Substitutions in a minibinder against a HIRAN domain-containing protein

The target, a HIRAN domain-containing protein from Bacteroidota: MGSSGSGNFSDYSGNKPSGGSGKSGGASDENKCEKAFTAMLEEIDRSSYYIKTKDVPKVGEEINISFDKRPIAISKEGLIIGYLPTKFNYIKMCLDDGYTYIGRVASSSSGLVAAVSIDVIPSY

The starting minibinder, 63 residues long: AFPNLELIRQLFMRARYQYMGLVDRALRRGPGSVDPREFRDTRRWFLLVSRAKLRELRALAAQ

A model of the two together, with the target as the first chain:
């Protein structure tokens, strides 16, 4: 019934300063900083994790989110695993505001092309 | 209806699948077939995602 039309406008990066019916961007989409996400990491084969270990992290490895010129995923040991895509650049402001994130490697491969995907939730 | 709750549900199902997979492996092949650290960390992740799911449900109920 009633809410079928409103969900699309308030998706993850939705913005509604006054352009949608009751769905302001940051406010009506809820705070982006409080949202879980998934990501395919970038530049894995140049990361300190890859250079040191000659491998990618295994599925199930815990990771944290930090920032070093770009949002990054780091291992429990503090090694950079890879960079988050640019659509996650908002994470810097979230980190500055005191939000923290915990994640887990959802899939990884070290075949011809290194690939790592992560699942991330806000940590409280 | 909320995209964040739907994503959290997907993460919950993935975390549950991973955890249940380890439990099933231990039952079929014996407890030594599962690394204790992997089991503990996978269970911890499942509990963390479960808590996040409850938080999202509470936020919905408060609206």
């Amino acid at each position: 019934m009633g809410s079928s039309g409103s969900g699309n406008f308030s998706d993850y990066s939705g913005n509604k300063p006054s352009g949608g019916s009751g769905k302001s961007g940051g406010a009506s989409d809820e705070n982006k900083c409080e949202k879980a996400f998934t990501a395919m990491l970038e530049e894995i084969d140049r990361s300190s994790y890859y250079i040191k270990t000659k491998d990618v992290p295994k599925v199930g490895e815990e990771i944290n989110i930090s920032f070093d010129k770009r949002p990054i995923a780091i291992s429990k040991e503090g090694l950079i695993i890879g960079y988050l895509p640019t659509k996650f650049n908002y994470i810097k402001m979230c980190l500055d505001d005191g939000y923290t994130y915990i994640g887990r490697v959802a899939s990884s491969s070290s075949g011809l092309v290194a690939a790592v995907s992560i699942d991330v939730i806000p940590s409280y | 209806a909320f995209p964040n709750l739907e994503l959290i549900r997907q993460l919950f199902m993935r975390a549950r699948y991973q955890y249940m997979g380890l439990v099933d492996r231990a039952l079929r092949r014996g407890p030594g077939s599962v690394d204790p650290r992997e089991f503990r960390d996978t269970r911890r992740w499942f509990l963390l995602v479960s808590r996040a799911k409850l938080r999202e449900l509470r936020a919905l109920a408060a609206q």

The site comprised several target strands and adjoining loops. It offered nonpolar surface at Ala36, Phe37, Ile102 and Ile121, among the charged residues Glu30, Lys35, Glu62, Arg104 and Asp119. The binder met it with two helices. All structures and effects described here were computed, not determined by experiment. Each variant was made from, and compared with, the best design at the time, called the parent.

Relative to the starting design, Asn4→Arg in the first helix was predicted to bind better. The asparagine had rested against target Lys35 and hydrogen-bonded to the Ala36 backbone, whereas arginine made a backbone hydrogen bond with Lys35. Binder Ile8 lost touch with target Ala36, but binder Ala52 reached target Ile121 and binder Glu56 formed a salt bridge with Lys35, so the benefit may have been indirect. This variant became the parent.

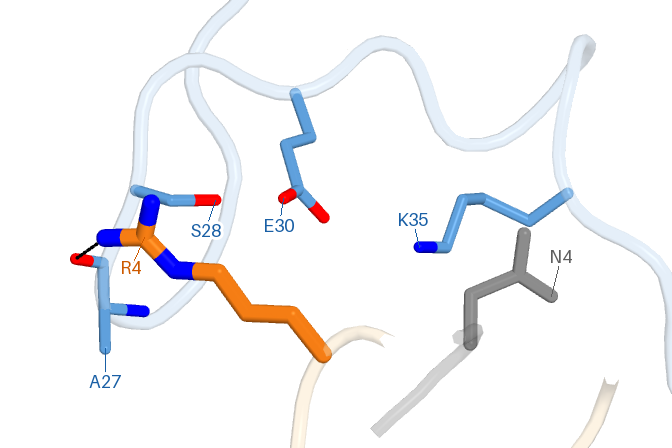
Asn4→Arg, with the old binder overlaid on the new pose, showing the old side chain in gray, the new in orange, and target Glu30 and Lys35 in blue. Only one of the repeated predictions is pictured each time, with dashes for its possible hydrogen bonds; the discussion ignores those that don't recur across predictions.

Against the target, the Leu7→Pro variant was predicted to outperform the parent, and it was carried forward. Both residues only grazed target Ala36 and Phe37. Binder Ile8 regained Ala36 and binder Arg14 settled against target Asp119, although binder Arg44 lost its salt bridge to target Glu62. Proline often disrupts helices, but this near the amino terminus it may have adjusted how its neighbors sat.

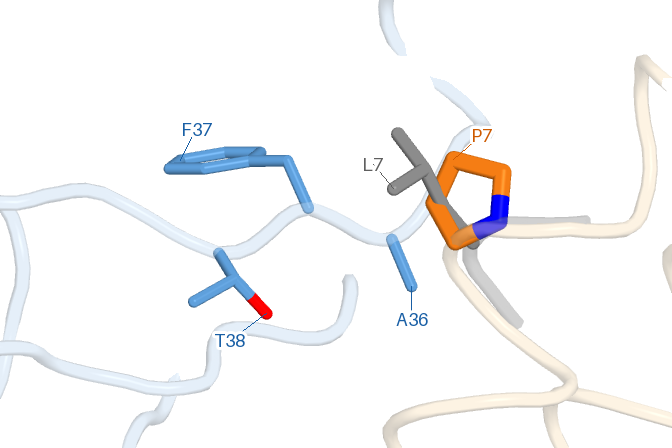
Leu7→Pro beside target Ala36, Phe37 and Thr38.

For Ile8→Trp, the computed verdict was strongly detrimental. Both side chains lay against target Ala36, but the binder shifted, and its Glu56 lost packing with target Lys35 and a hydrogen bond to the Ala36 backbone. The indole was probably too bulky for the original fit.

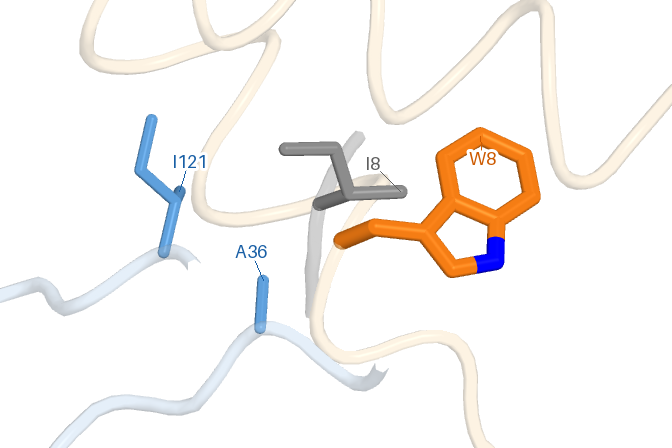
Ile8→Trp with target Ala36 and Ile121.

With Trp45→Tyr in the second helix, the binder was predicted to hold the target far less firmly. Tryptophan had spanned target Ile102, Gly103, Arg104, Asp119 and Ile121, whereas tyrosine retained only Ile102 and Arg104. The smaller ring apparently could not cover both strands.

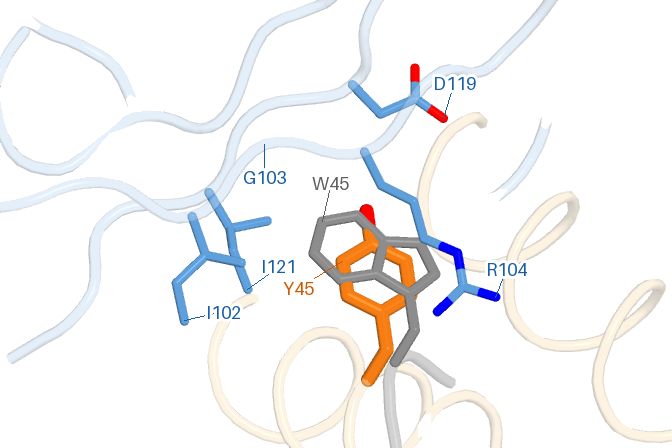
Trp45→Tyr with target Ile102, Gly103, Arg104, Asp119 and Ile121.

Compared with the parent, Arg4→Lys was expected to bind about equally well. In this parent the arginine formed a salt bridge with target Glu30, and lysine preserved it, suggesting that either positive side chain could serve. Arginine was retained.

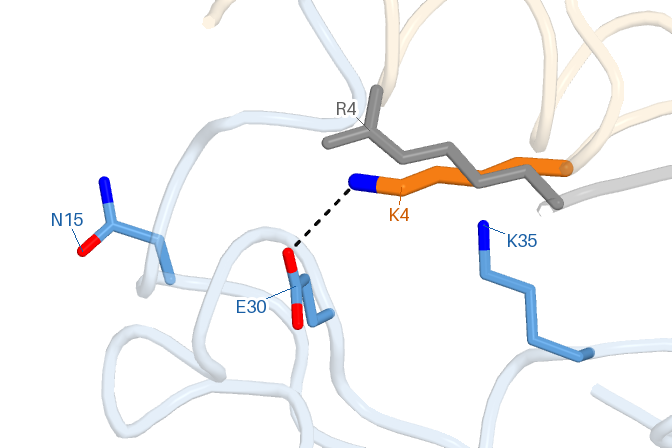
Arg4→Lys near target Asn15, Glu30 and Lys35.

The variant combining Arg14→Met, Leu48→Met and Val49→Trp was predicted to perform far worse than the parent. Met14 gave up the salt bridge to target Asp119 and met Tyr12 instead. Met48 touched target Ile102, and Trp49 extended beyond valine's contact with target Ile121 to Tyr12, Ala36, Phe37 and Asp119. The binder moved, losing first-helix contacts at Arg4, Ile8 and Leu11. This variant alone could not apportion the blame.

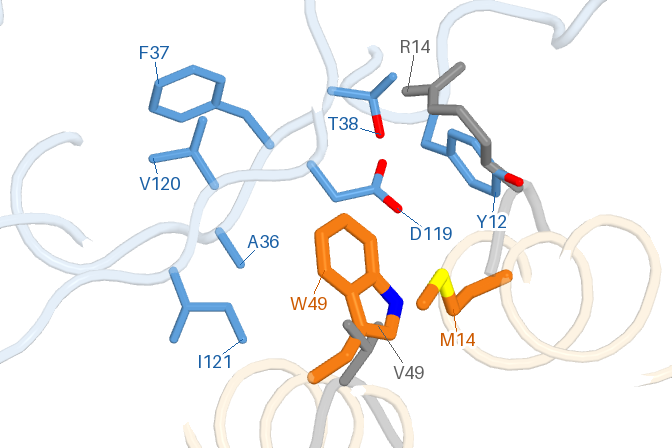
Val49→Trp and Arg14→Met near target Tyr12, Phe37, Asp119 and Ile121, with the old binder overlaid on the new pose.

Pro7→Lys was computed to be inconsequential. Lysine lay against target Phe37 and Thr38, where proline had made little contact, and binder Arg44 recovered its salt bridge, but binder Arg14 packed less closely on target Asp119. These changes may have offset one another, and proline stayed.

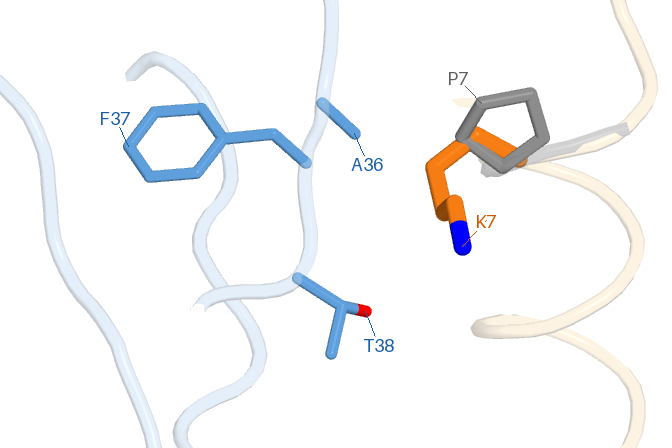
Pro7→Lys beside target Ala36, Phe37 and Thr38.

With Leu11→His, the modelled binder held the target less firmly. Histidine kept leucine's contact with target Asp119, added Phe37 and Thr38, and hydrogen-bonded to the backbones of Phe37 and Val120. These gains did not explain the result. Burying a polar ring may have been costly, and binder Arg14 also lost its packing against Asp119.

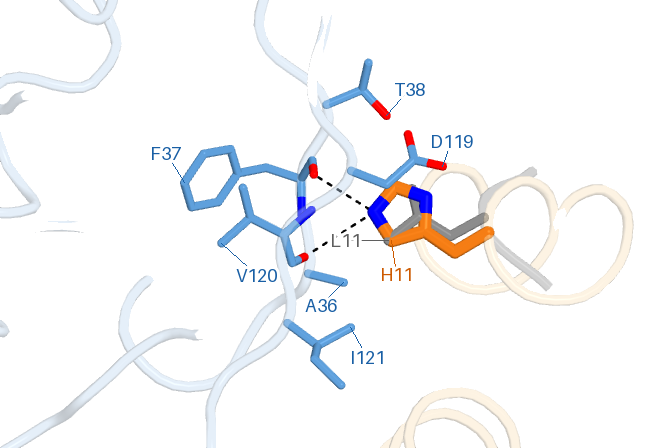
Leu11→His among target Phe37, Thr38, Asp119 and Val120.

Relative to the parent, the combination of Pro7→Phe, Arg14→Tyr and Leu48→Trp was predicted to bind far worse. The binder could not be placed reliably, so its new contacts were unknown. Tyrosine could not replace arginine's salt bridge to target Asp119, but any of the added rings might also have disturbed the fit.

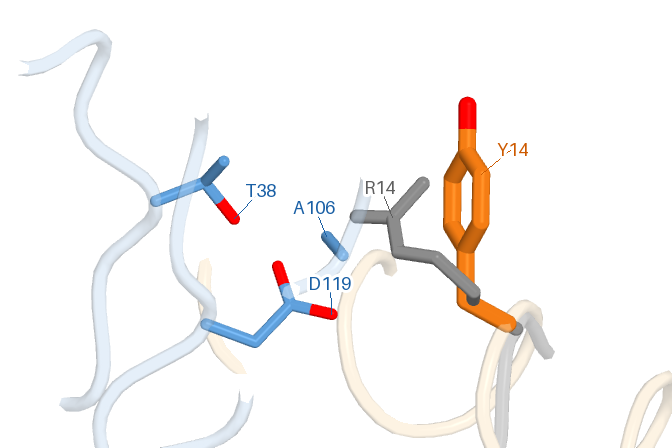
Arg14→Tyr near target Thr38, Ala106 and Asp119, with the variant overlaid on the parent's pose.

The Arg55→Lys variant was predicted to perform on par with the parent and was not adopted. Arginine had leaned on target Tyr124, which lysine scarcely reached, so that contact probably contributed little.

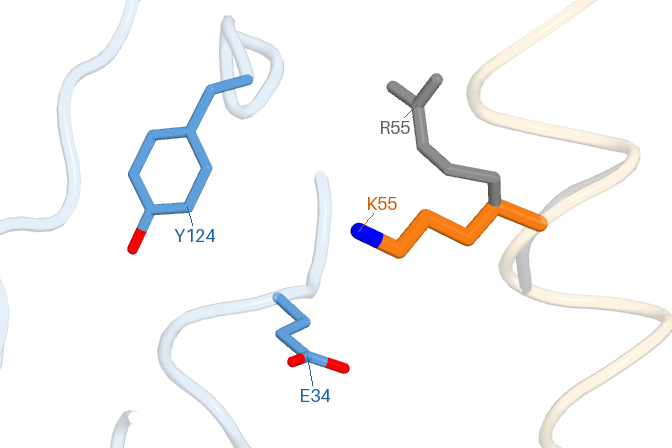
Arg55→Lys near target Glu34 and Tyr124, with the old binder overlaid on the new pose.

The computed effect of Glu56→Gln was severely detrimental. Glutamate had packed against target Lys35, paired with its charge and hydrogen-bonded to the Ala36 backbone. Glutamine only brushed this loop. Because the two side chains are nearly the same size, the loss pointed to the negative charge.

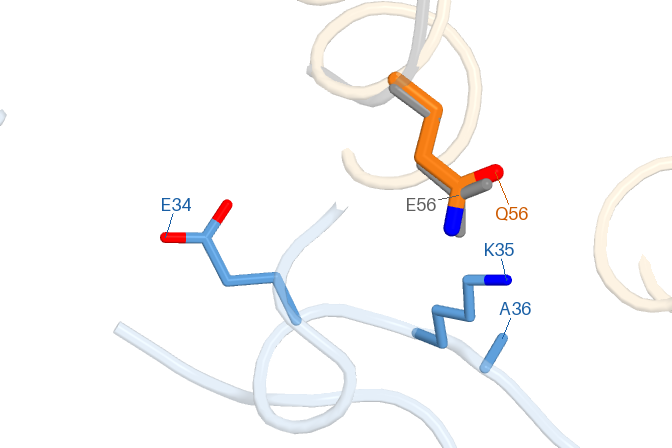
Glu56→Gln near target Glu34, Lys35 and Ala36, with the old binder overlaid on the new pose.

With Arg14→Gly, the binder's predicted hold was much weaker. The salt bridge to target Asp119 vanished and the pose changed, breaking the links from binder Arg4 to target Glu30 and from binder Thr42 to target Arg104. Besides removing a charge, the flexible glycine may have loosened the first helix.

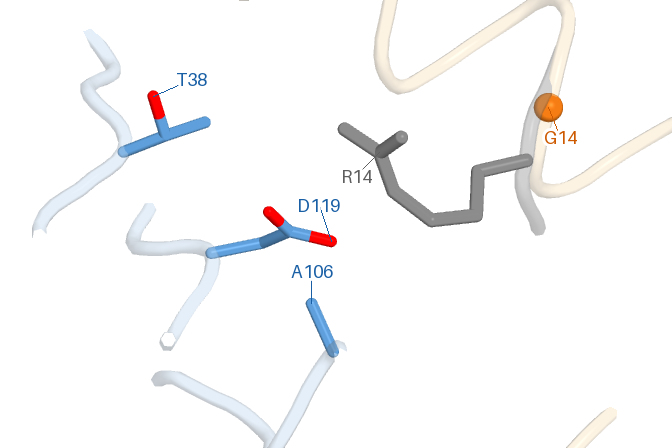
Arg14→Gly with target Thr38, Ala106 and Asp119.

Compared with the parent, Ala52→Leu was expected to bind far more weakly. Alanine had sat against target Ile121, and leucine reached Pro122 as well. However, binder Arg4 lost its salt bridge, and binder Ile8 and Glu56 lost contacts with target Ala36. The larger side chain probably propped the binder away from that loop.

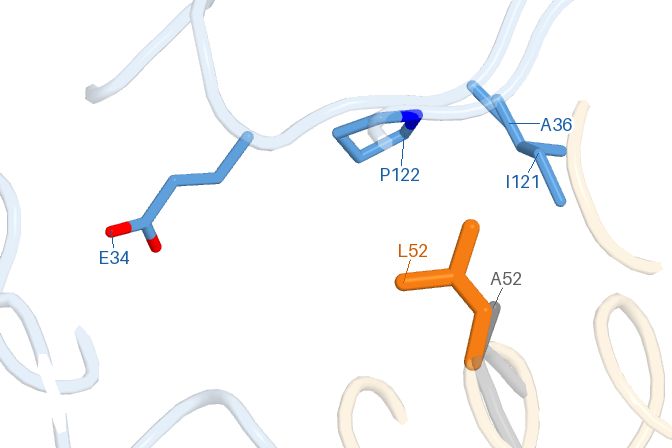
Ala52→Leu near target Ala36, Ile121 and Pro122, with the old binder overlaid on the new pose.

The variant bearing Val49→Trp alone was predicted to perform far worse than the parent. Valine had fitted against target Ile121, but tryptophan yielded no dependable bound arrangement. Crowding was a plausible cause, and it may also have affected the earlier combination containing this substitution.

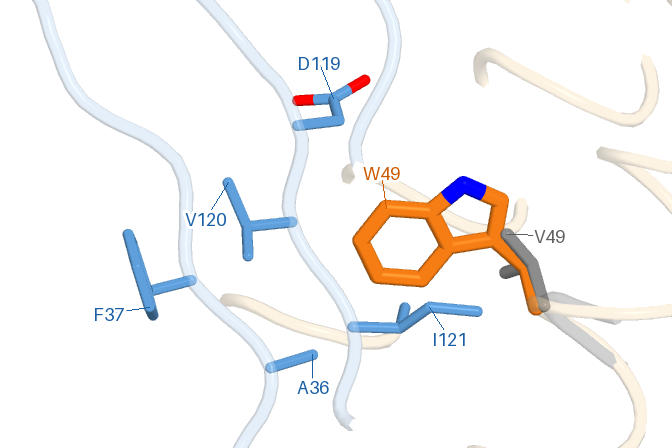
Val49→Trp near target Phe37, Asp119 and Ile121, with the variant overlaid on the parent's pose.

For Phe2→Asp, Leu11→Ile and Gln18→Ala together, the computed verdict was beneficial, and all three entered the parent. Isoleucine kept leucine's contact with target Asp119 and added Ala36 and Phe37, suitable partners for a nonpolar side chain, although binder Arg14 lost some packing. Position 2 had no lasting target contact before or after, and position 18 remained only loosely near target Arg104. The clearest change in contacts was thus at position 11, but no variant isolated its contribution.

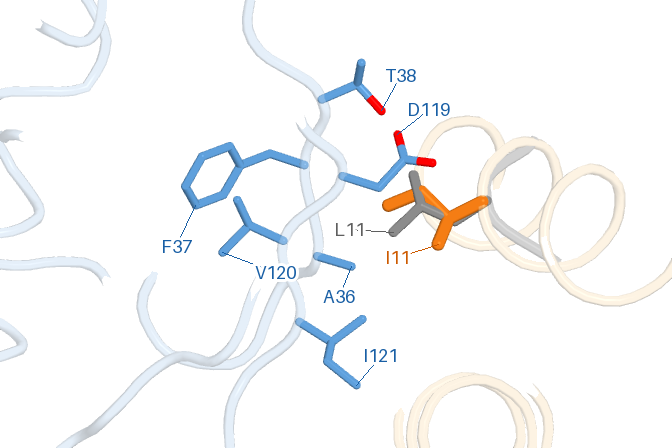
Leu11→Ile among target Ala36, Phe37, Asp119 and Ile121.

With Glu56→Phe, the binder was predicted to hold the target less firmly than the new parent did. The ring merely skimmed target Glu34 and Lys35, replacing neither the salt bridge nor the backbone hydrogen bond. As with glutamine, a neutral residue seemed a poor match for this loop.

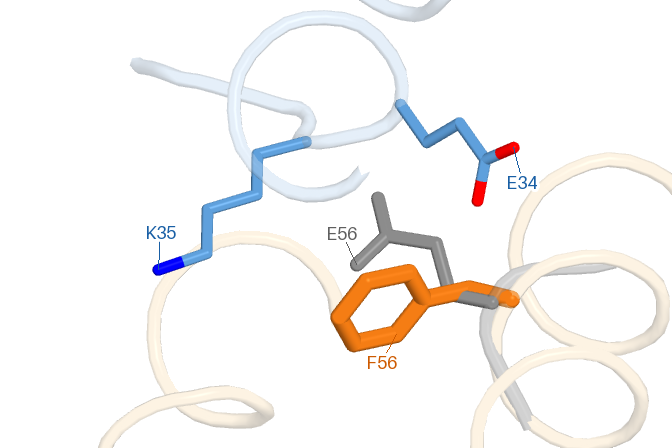
Glu56→Phe near target Glu34 and Lys35, with the old binder overlaid on the new pose.

Relative to the new parent, Val49→Trp was again predicted to bind far worse. No reliable pose emerged to explain the loss, but the repetition suggested that valine's place against target Ile121 had little spare room.

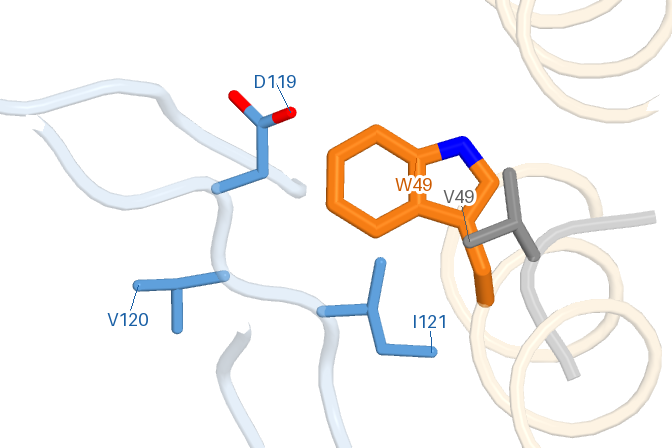
Val49→Trp near target Asp119, Val120 and Ile121, with the variant overlaid on the parent's pose.

The variant with Asp41→Glu, Thr42→Asp and Glu56→Phe was predicted to underperform the parent. Glu41 made a backbone hydrogen bond with target Arg104, which Asp41 had hardly touched, and Asp42 replaced threonine's hydrogen bond to Arg104 with a salt bridge. Phe56 again forfeited the bonds to target Lys35 and Ala36, and binder Arg4 lost target Glu30. The gains at Arg104 apparently did not compensate.

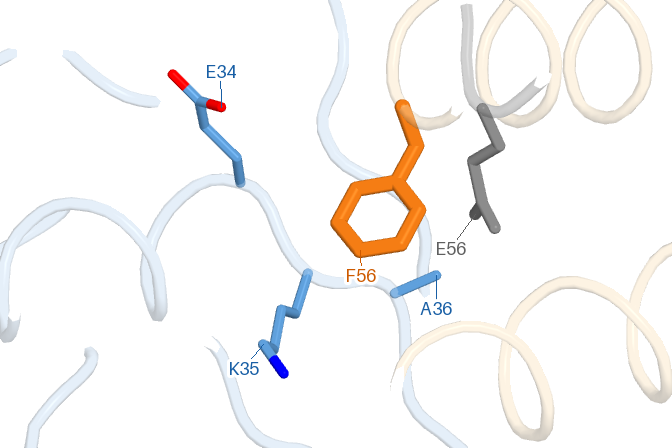
Glu56→Phe beside target Glu34, Lys35 and Ala36.

Ile8→Asp was computed to be highly detrimental. Aspartate made only marginal contact with target Ala36, where isoleucine had nestled. Binder Arg4 also parted from target Glu30, and binder Ala52 from target Ile121. A short, charged side chain probably suited this nonpolar spot poorly.

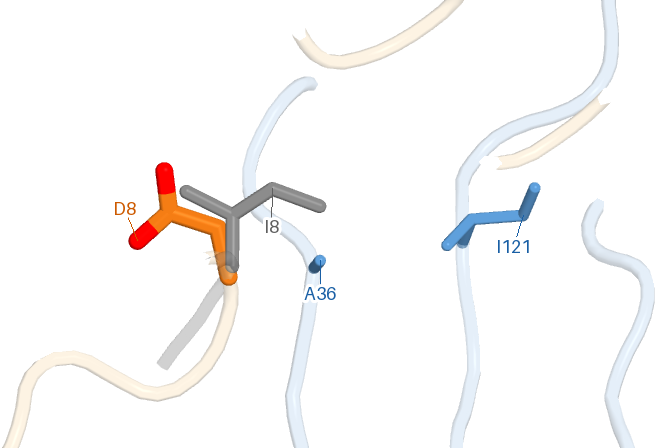
Ile8→Asp with target Ala36 and Ile121.

The best design carried Phe2→Asp, Asn4→Arg, Leu7→Pro, Leu11→Ile and Gln18→Ala. It was predicted to bind far better than the start, with a confidently modelled interface.

Its sequence was: ADPRLEPIRQIFMRARYAYMGLVDRALRRGPGSVDPREFRDTRRWFLLVSRAKLRELRALAAQ

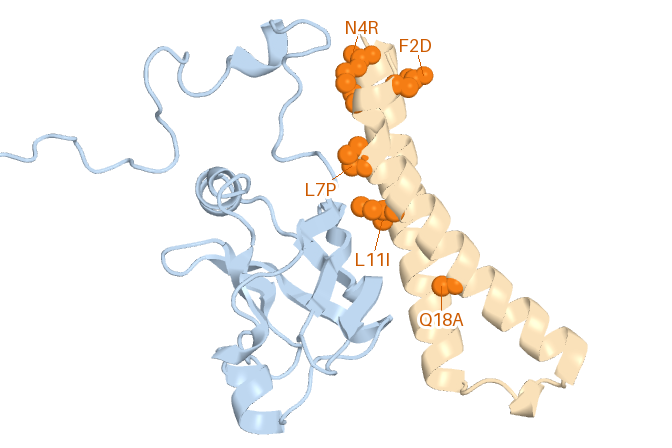
The final complex, with the target pale blue, the binder pale orange and side chains differing from the start as orange spheres.

Overall, the predictions favored a closely fitted nonpolar center on the binder. Trp45 supplied a broad ring across the target strands, while compact Val49 and Ala52 met target Ile121. On the first helix, medium-sized aliphatic residues were preferred, with Ile8 against target Ala36 and Ile11 against target Ala36, Phe37 and Asp119. Around this center they favored complementary charges: Arg14 opposite target Asp119, Glu56 opposite target Lys35, and arginine or lysine at position 4 opposite target Glu30. Binder positions 7 and 55 also tolerated lysine.

The predictions argued against added bulk at binder positions 8, 49 and 52, a smaller ring at 45, aspartate at 8, histidine at 11, and removal of the charge at 14 or 56. Extra local contacts were no guarantee of better predicted binding, particularly when they came at the expense of the target loop from Glu30 to Ala36.